# Shaping a nanobody interface on a Shinella toxin

The target is a RelE/ParE family toxin from a type II toxin-antitoxin system of Shinella. Its binding site spans strands, loops and part of a helix, mixing hydrophobic side chains with charged ones.

Target sequence: MRKVLLAPPARTFVAQEMRYLRDRNPAAATAFRASLSRLGRQLARFPQSGFLREDIPLGGIYRIVFGDYRADYELVADAVLILLVRHGRQAESGLPVDDDADYEAP

Starting nanobody: EVQLVESGGGLVQPGRSLTLSCAASGSTSDEYLLGWYRQAPGKQRELVAAILGGTIMNADSVKGRFTISRDNAKNSIYLQMNSLRPEDTALYYCARTVLDSYRRRYWGQGTQVTVSS

Predicted structure:
């Protein structure tokens, strides 16, 4: 089974979403945490179960839906690295252009 | 911007060990994906080992033989290479990846490792 990690942007979203939900609907916060845990177990066992994205310039990025959310992730050596977590209905702002070949952002 | 300088490469016999070092001009803290990559002649550059926070990731080809580590006080990244084989011959690069919206990656110039009888 592969290790599953949250990259900093994904970790930030999770922390903010947990705080938002806990303040407004504690049952939803519990459900979100449970759905994220289920996603982690699924990706640890089946890392290629998401949909490979071909609509962005970055190669090797998968998307998977969990609950009312979606996650973009990639495989890094023997691990799964979750890059972004977003609400399932949010407009796509995605990852910017980065082909990982000496890319330096503006 | 970040500069990375690799050192420690050389010619070694099969079965021997070598330690690569990478000095970074900036932080090597928990938020960056720090990695060692290699490129043999005629092949694509491949990830060998990476570290993010406290989690180490290894390519299957080097698992059990190579170990990445970091020293944040020295802004340095290391690759301990044990039980070296001729197929490990490559130019080795360290890299620091900012896992933000742009996924910016900075590379060193590389250090050559040659494993030969």
């Amino acid at each position: 089974m592969r290790k599953v990690l949250l990259a900093p942007p994904a970790r930030t979203f999770v922390a903010q979403e947990m705080r938002y939900l806990r303040d407004r609907n504690p049952a939803a916060a519990t459900a979100f945490r449970a759905s994220l845990s289920r996603l982690g177990r699924q990706l640890a066992r089946f890392p290629q179960s998401g949909f490979l994205r071909e609509d962005i310039p970055l190669g090797g990025i998968y998307r998977i839906v969990f609950g009312d959310y979606r996650a973009d992730y990639e495989l890094v050596a023997d691990a799964v690295l979750i890059l972004l977590v977003r609400h399932g209905r949010q407009a796509e702002s995605g990852l910017p252009v980065d082909d990982d070949a000496d890319y330096e952002a503006p | 911007e970040v500069q990375l300088v690799e050192s420690g490469g050389g010619l070694v016999q099969p079965g021997r060990s070598l330690t690569l070092s990478c000095a970074a001009s900036g932080s090597t803290s928990d938020e960056y994906l720090l990695g060692w990559y290699r490129q043999a002649p005629g092949k694509q550059r491949e990830l060998v080992a990476a570290i993010l926070g406290g989690t180490i990731m290894n390519a299957d080809s080097v698992k059990g033989r190579f170990t990445i580590s970091r020293d944040n006080a020295k802004n340095s990244i290391y690759l301990q290479m044990n039980s070296l084989r001729p197929e490990d011959t490559a130019l080795y690069y360290c890299a620091r990846t900012v896992l933000d919206s742009y996924r910016r990656r900075y590379w060193g110039q590389g250090t050559q490792v040659t494993v030969s009888s």

All structures and binding outcomes here come from computation, not experiment. Numbering runs sequentially along each chain, without an antibody scheme. Each trial edits the working design, the best binder so far.

## Trial 1: p.Ser101Gln

Binder Ser101, in CDR3, has no steady contact with the target. Under p.Ser101Gln, the interaction is predicted to be disfavoured, so serine stays. No reliable pose emerges, but the longer side chain may be hard to accommodate.

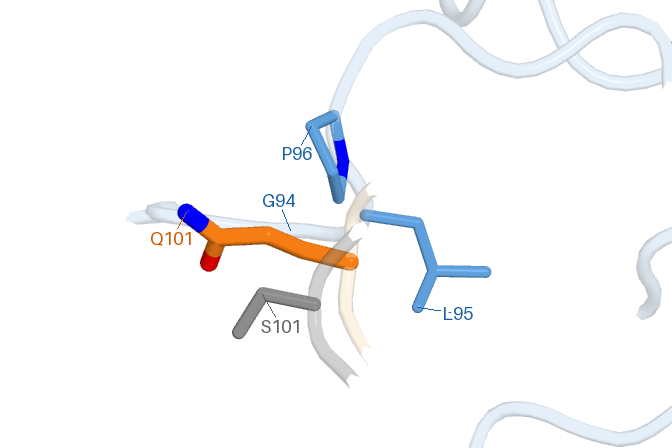
The p.Ser101Gln variant is overlaid on the earlier pose near target Gly94, Leu95 and Pro96, with the old side chain gray, the new orange and target residues blue. These views use one predicted model apiece and draw its polar contacts as dashes; the discussion ignores those that don't recur across predictions.

## Trial 2: p.Glu31His/p.Asn58Gln

CDR1 Glu31 grazes target Pro8, while CDR2 Asn58 makes a backbone hydrogen bond to target Asp78. The predicted interaction suffers greatly, and both edits are dropped. The pose is uncertain, and their effects cannot be separated.

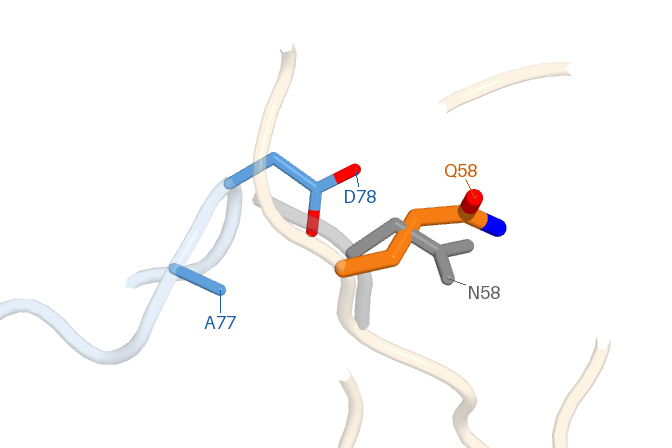
The p.Asn58Gln edit is overlaid near target Ala77 and Asp78.

## Trial 3: p.Tyr102Gly

CDR3 Tyr102 rests against target Ala105. One would expect this variant to bind far more weakly than the working design, which stands. Its contacts are unresolved, but removing the ring probably costs packing and loosens the loop.

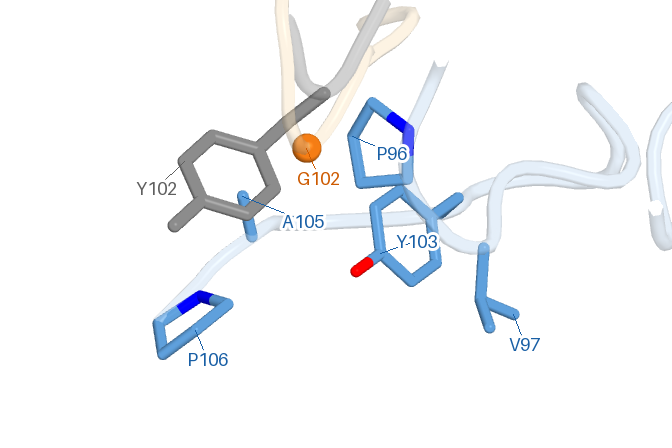
The p.Tyr102Gly edit is overlaid near target Tyr103, Ala105 and Pro106.

## Trial 4: p.Asn58Tyr

Binder Asn58, hydrogen-bonded to target Asp78, now changes alone. Computation gives much weaker binding, so asparagine remains. No dependable pose results; a longer side chain may disturb the backbone geometry behind that bond.

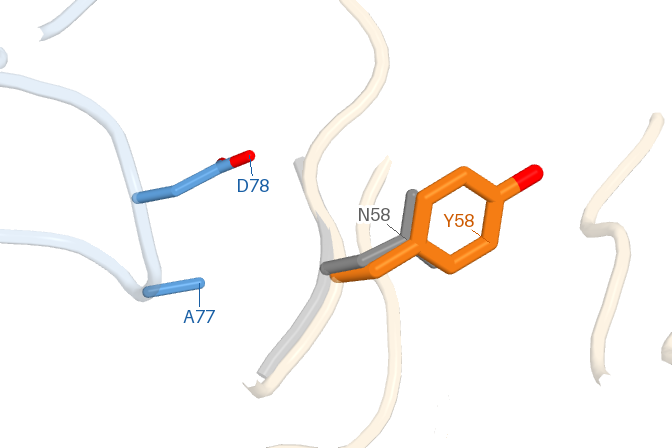
The p.Asn58Tyr edit is overlaid near target Ala77 and Asp78.

## Trial 5: p.Glu31Tyr

Binder Glu31 lies just within reach of target Pro8. Tyrosine at this CDR1 position disfavours predicted binding and is not kept. The ring may be too bulky here, although its placement is uncertain.

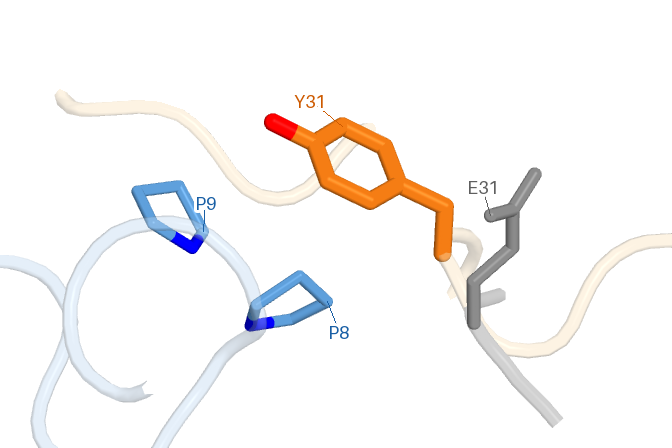
The p.Glu31Tyr edit appears with target Pro8 and Pro9.

## Trial 6: p.Arg105Tyr

CDR3 Arg105 has no consistent target partner. When tyrosine is modelled, the complex is destabilized, so arginine stays. No clear pose explains this, but positive charge may suit the target's acidic tail.

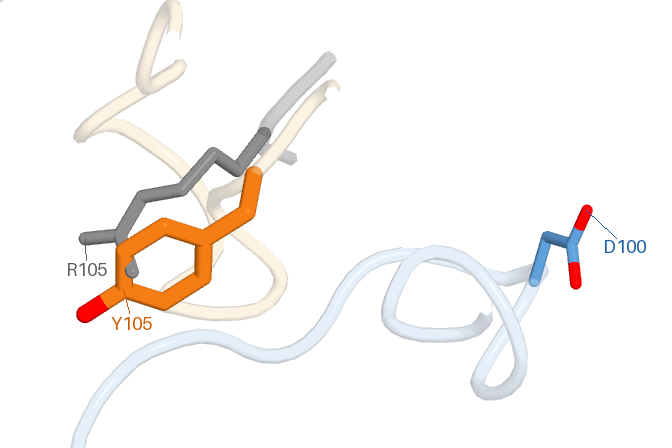
The p.Arg105Tyr edit appears with target Asp100.

## Trial 7: p.Leu33Val/p.Arg105Asn

CDR1 Leu33 brushes target Val76, and binder Arg105 lacks a steady contact. Under this variant, the interaction is predicted to be strongly disfavoured, and the pair is discarded. With no trustworthy pose, shorter hydrophobic reach and lost charge both remain possible causes.

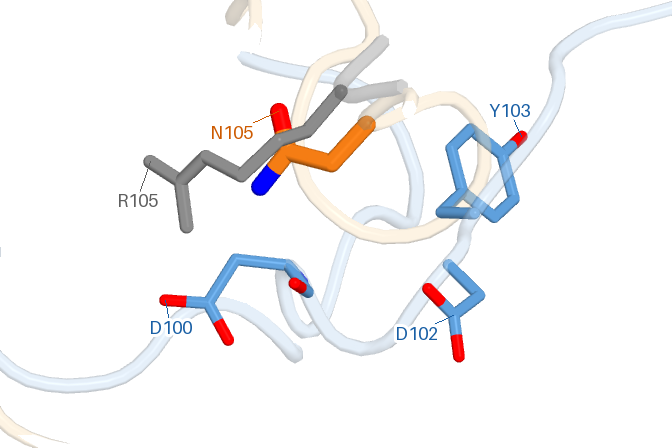
The p.Arg105Asn edit is overlaid near target Asp100, Asp102 and Tyr103.

## Trial 8: p.Tyr102Thr/p.Arg104Lys

In CDR3, Tyr102 meets target Ala105, while Arg104 makes no lasting contact. The modelled interaction suffers, and neither edit is retained. The pose is unresolved. Lysine preserves the charge, making the lost ring a plausible but unproven cause.

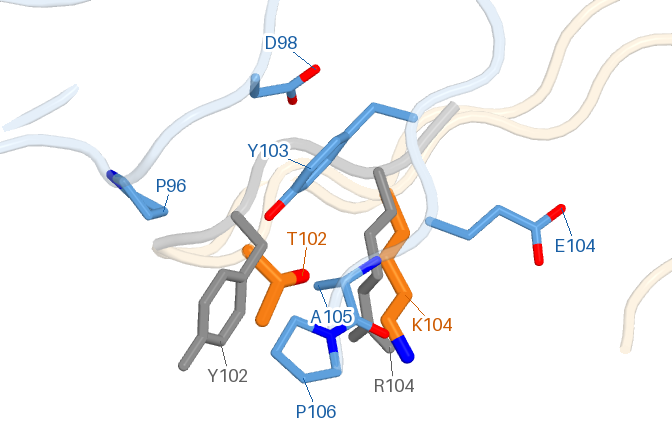
The p.Tyr102Thr/p.Arg104Lys edits are overlaid near target Asp98, Tyr103 and Ala105.

## Trial 9: p.Glu31Asp/p.Ile56Thr

Binder Glu31 skims target Pro8, and CDR2 Ile56 makes a backbone hydrogen bond to target Lys3. One would expect this variant to bind more tightly, and it becomes the working design.

Binder Asp31 now packs against target Pro8, Thr56 keeps the backbone bond, and binder Tyr102 leaves target Ala105. The shorter acid may fit better beside proline, but neither edit can be credited alone.

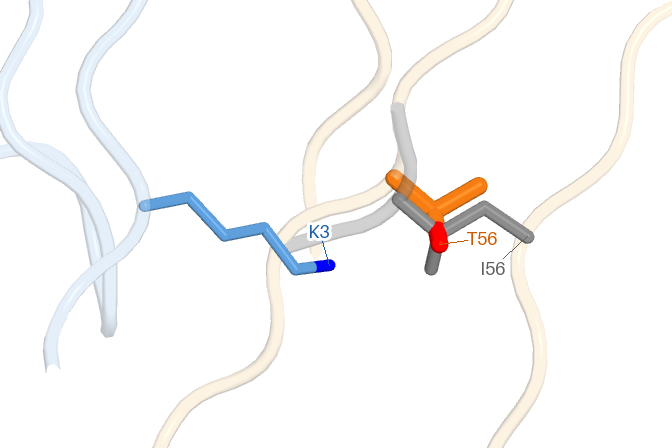
The p.Ile56Thr edit appears with target Lys3.

## Trial 10: p.Ser101Gly

Binder Ser101 now lightly touches target Gly94. Tighter binding is computed for glycine, which is carried forward.

Gly101 grazes target Pro9, Leu83 and Leu84, while binder Tyr102 gains packing against target Leu95. Since glutamine fares worse here, small size or backbone freedom probably helps CDR3 settle.

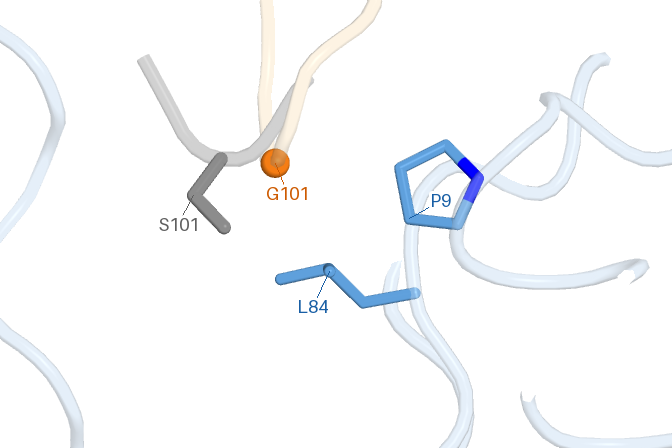
The p.Ser101Gly edit appears near target Pro9 and Leu84, with the old binder overlaid on the new pose.

## Trial 11: p.Met57Lys/p.Tyr102Leu

CDR2 Met57 lies against target Leu5, Val76 and Ala79; binder Tyr102 contacts target Leu58 and Leu95. Together, these edits strongly disfavour predicted binding and are dropped. No convincing pose forms. Either a charge on the hydrophobic patch or the missing aromatic ring could be responsible.

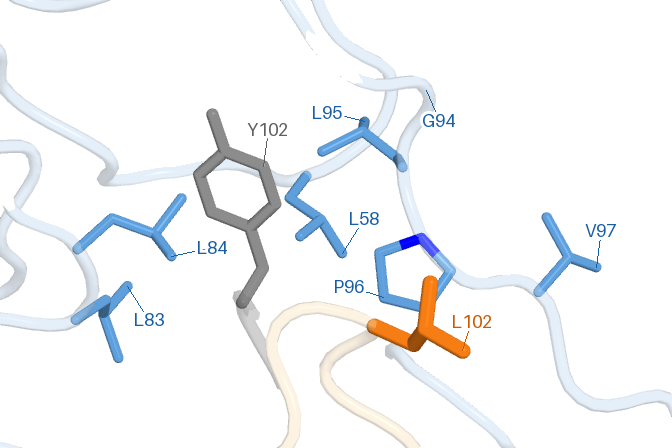
The p.Tyr102Leu edit is overlaid near target Leu58, Leu83, Leu84 and Leu95.

## Trial 12: p.Thr55Phe

CDR2 Thr55 sits against target Lys3 and Leu5. When phenylalanine is modelled, the complex is greatly destabilized, so threonine stays. The new contacts are uncertain, but this strand may leave too little room for a ring.

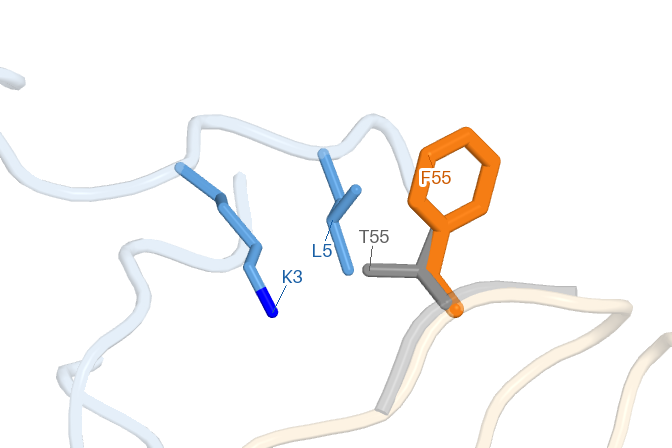
The p.Thr55Phe edit is overlaid near target Lys3 and Leu5.

## Trial 13: p.Arg104Leu

Binder Arg104 now leans on target Ala101. Under p.Arg104Leu, the interaction is predicted to be strongly disfavoured, and arginine remains. Without a reliable pose, lost attraction to the target's acidic tail is a tentative explanation.

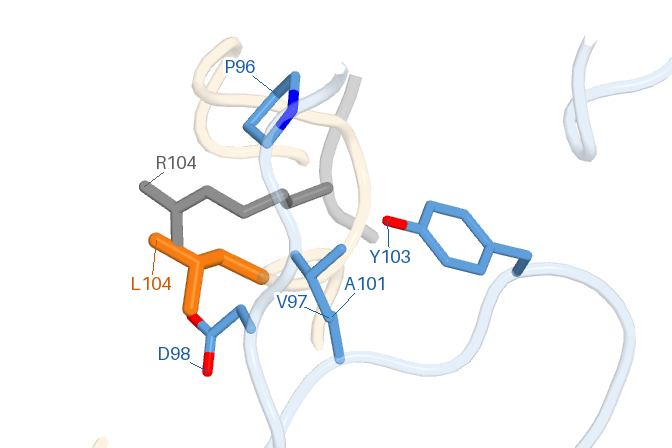
The p.Arg104Leu edit is overlaid near target Asp98, Ala101 and Tyr103.

## Trial 14: p.Arg105Leu

Binder Arg105 makes glancing contact with target Asp102. The predicted interaction suffers severely, and the edit is rejected. The pose is unclear, but tyrosine, asparagine and leucine all remove the charge, suggesting that it matters.

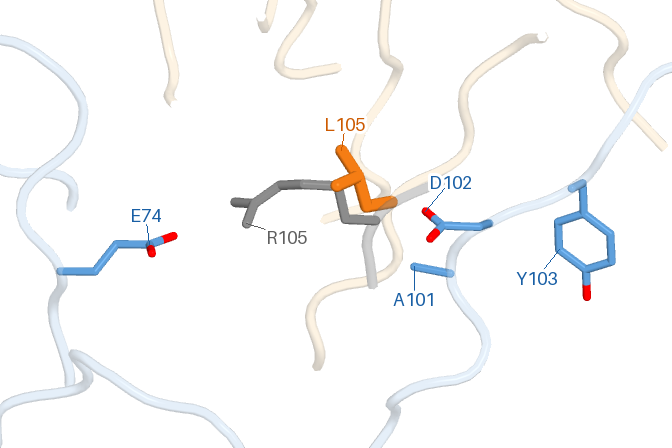
The p.Arg105Leu edit appears with target Glu74 and Asp102.

## Trial 15: p.Asp100Tyr

CDR3 Asp100 only brushes target Pro9. One would expect the variant to bind far more weakly, so aspartate stays.

Tyr100 packs against target Pro9, but binder Leu99 loses target Ala7 and Pro8, and binder Arg103 loses its packing with target Glu74. The ring seems to gain its contact by displacing its neighbours.

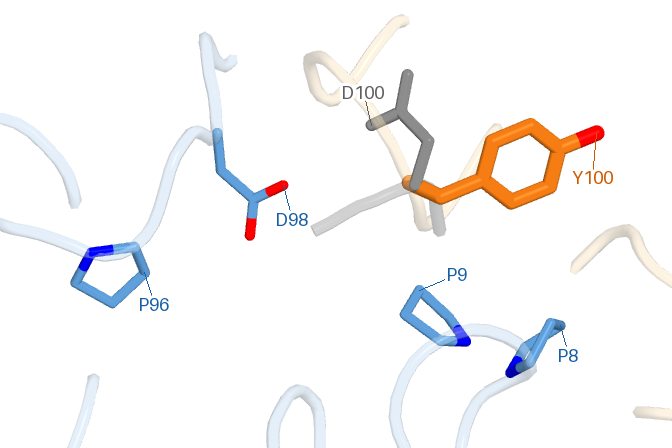
The p.Asp100Tyr edit appears with target Pro8 and Pro9.

## Trial 16: p.Leu52Phe

CDR2 Leu52 rests on target Leu5. Much weaker binding is computed, and leucine is retained.

Phe52 meets target Pro8 instead, the pose shifts, and binder Leu99 loses that same proline. The ring may compete with CDR3 for this surface.

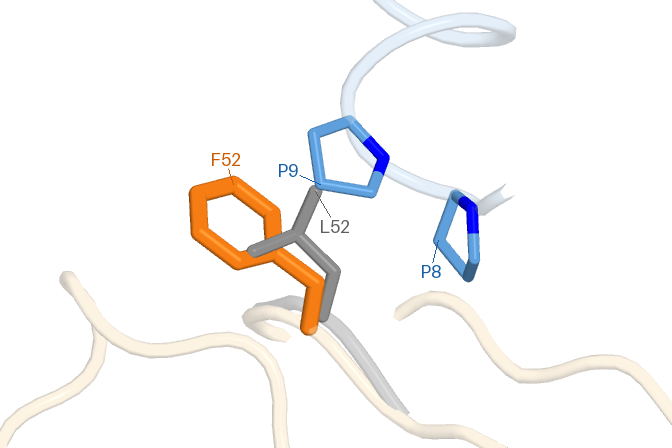
The p.Leu52Phe edit appears near target Pro8 and Pro9, with the old binder overlaid on the new pose.

## Trial 17: p.Leu99Phe

CDR3 Leu99 contacts target Ala7, Pro8 and Leu81. Phenylalanine here favours predicted binding and joins the working design.

Phe99 keeps those partners and adds target Pro9 and Leu83. The pose shifts: binder Tyr102 gains target Ile56, binder Leu52 leaves target Leu5, and binder Arg103 loses a hydrogen bond to the backbone of target Gly59. Fuller coverage of the proline and leucine patch probably outweighs these losses.

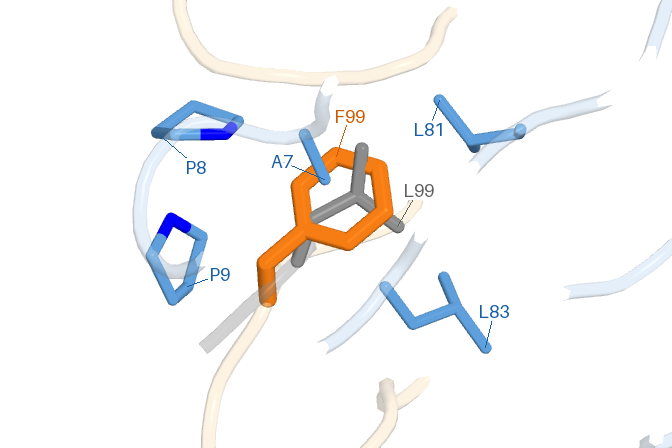
The p.Leu99Phe edit appears with target Ala7, Pro8, Pro9, Leu81 and Leu83.

## Trial 18: p.Leu33Phe

Binder Leu33 now packs against target Val76. When phenylalanine is modelled, the complex is destabilized, so leucine stays.

Phe33 reaches target Val76 and Leu81, and binder Leu52 regains target Leu5, but binder Met57 loses target Val76. The ring may crowd methionine off part of its patch.

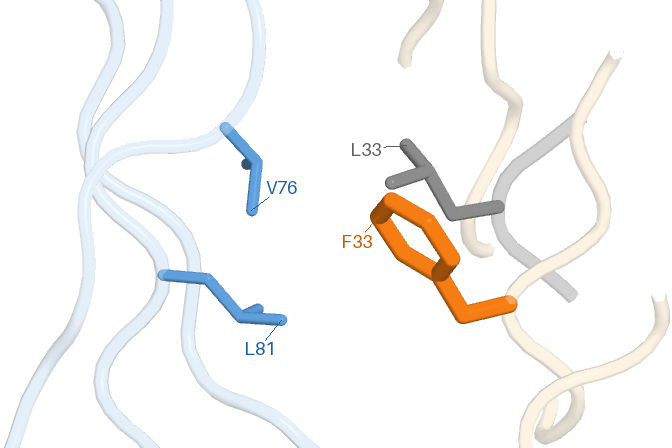
The p.Leu33Phe edit appears with target Val76 and Leu81.

## What this target wants from a binder

The best design carries p.Glu31Asp/p.Ile56Thr/p.Leu99Phe/p.Ser101Gly. Its interface is confidently modelled, and its predicted binding is far better than that of the start.

Final sequence: EVQLVESGGGLVQPGRSLTLSCAASGSTSDDYLLGWYRQAPGKQRELVAAILGGTTMNADSVKGRFTISRDNAKNSIYLQMNSLRPEDTALYYCARTVFDGYRRRYWGQGTQVTVSS

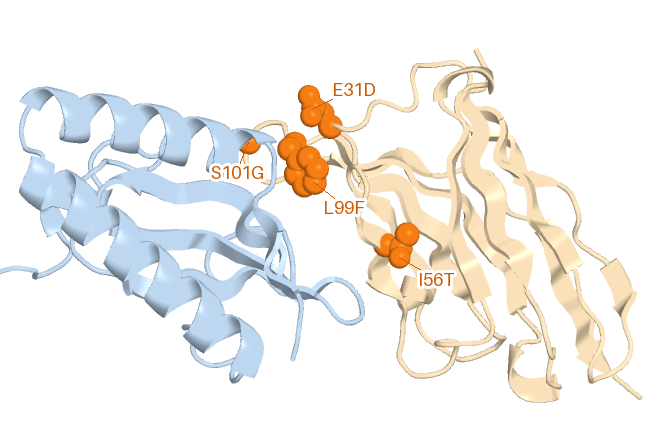
The final complex shows the target in pale blue and the binder in pale orange, with side chains that differ from the start as orange spheres.

In CDR3, the predictions favour aromatic residues at 99 and 102, with glycine at 101. Binder Phe99 covers the target's proline and leucine patch. Binder Tyr102 lies among target Ile56, Leu58, Ile61, Leu83 and Leu84 and hydrogen-bonds to target Arg53 and Asp72. Positive charge is favoured alongside: binder Arg103 and Arg105 form salt bridges with target Glu74, and arginine is preferred to leucine at binder position 104.

Elsewhere, the hydrophobic binder residues Leu33, Leu47 and Met57 gather around target Val76. Binder Thr56 and Asn58 make backbone hydrogen bonds to target Lys3 and Asp78 respectively, and framework Lys63 forms a salt bridge with that aspartate. Binder Asp31 and Thr56 are supported only as a pair.

The predictions argue against stripping binder Tyr102 of its ring, lengthening binder residues 58 or 101, neutralizing 104 or 105, and placing the tested aromatic rings at 31, 33, 52, 55 or 100. They favour added bulk at 99, where it extends an existing hydrophobic contact.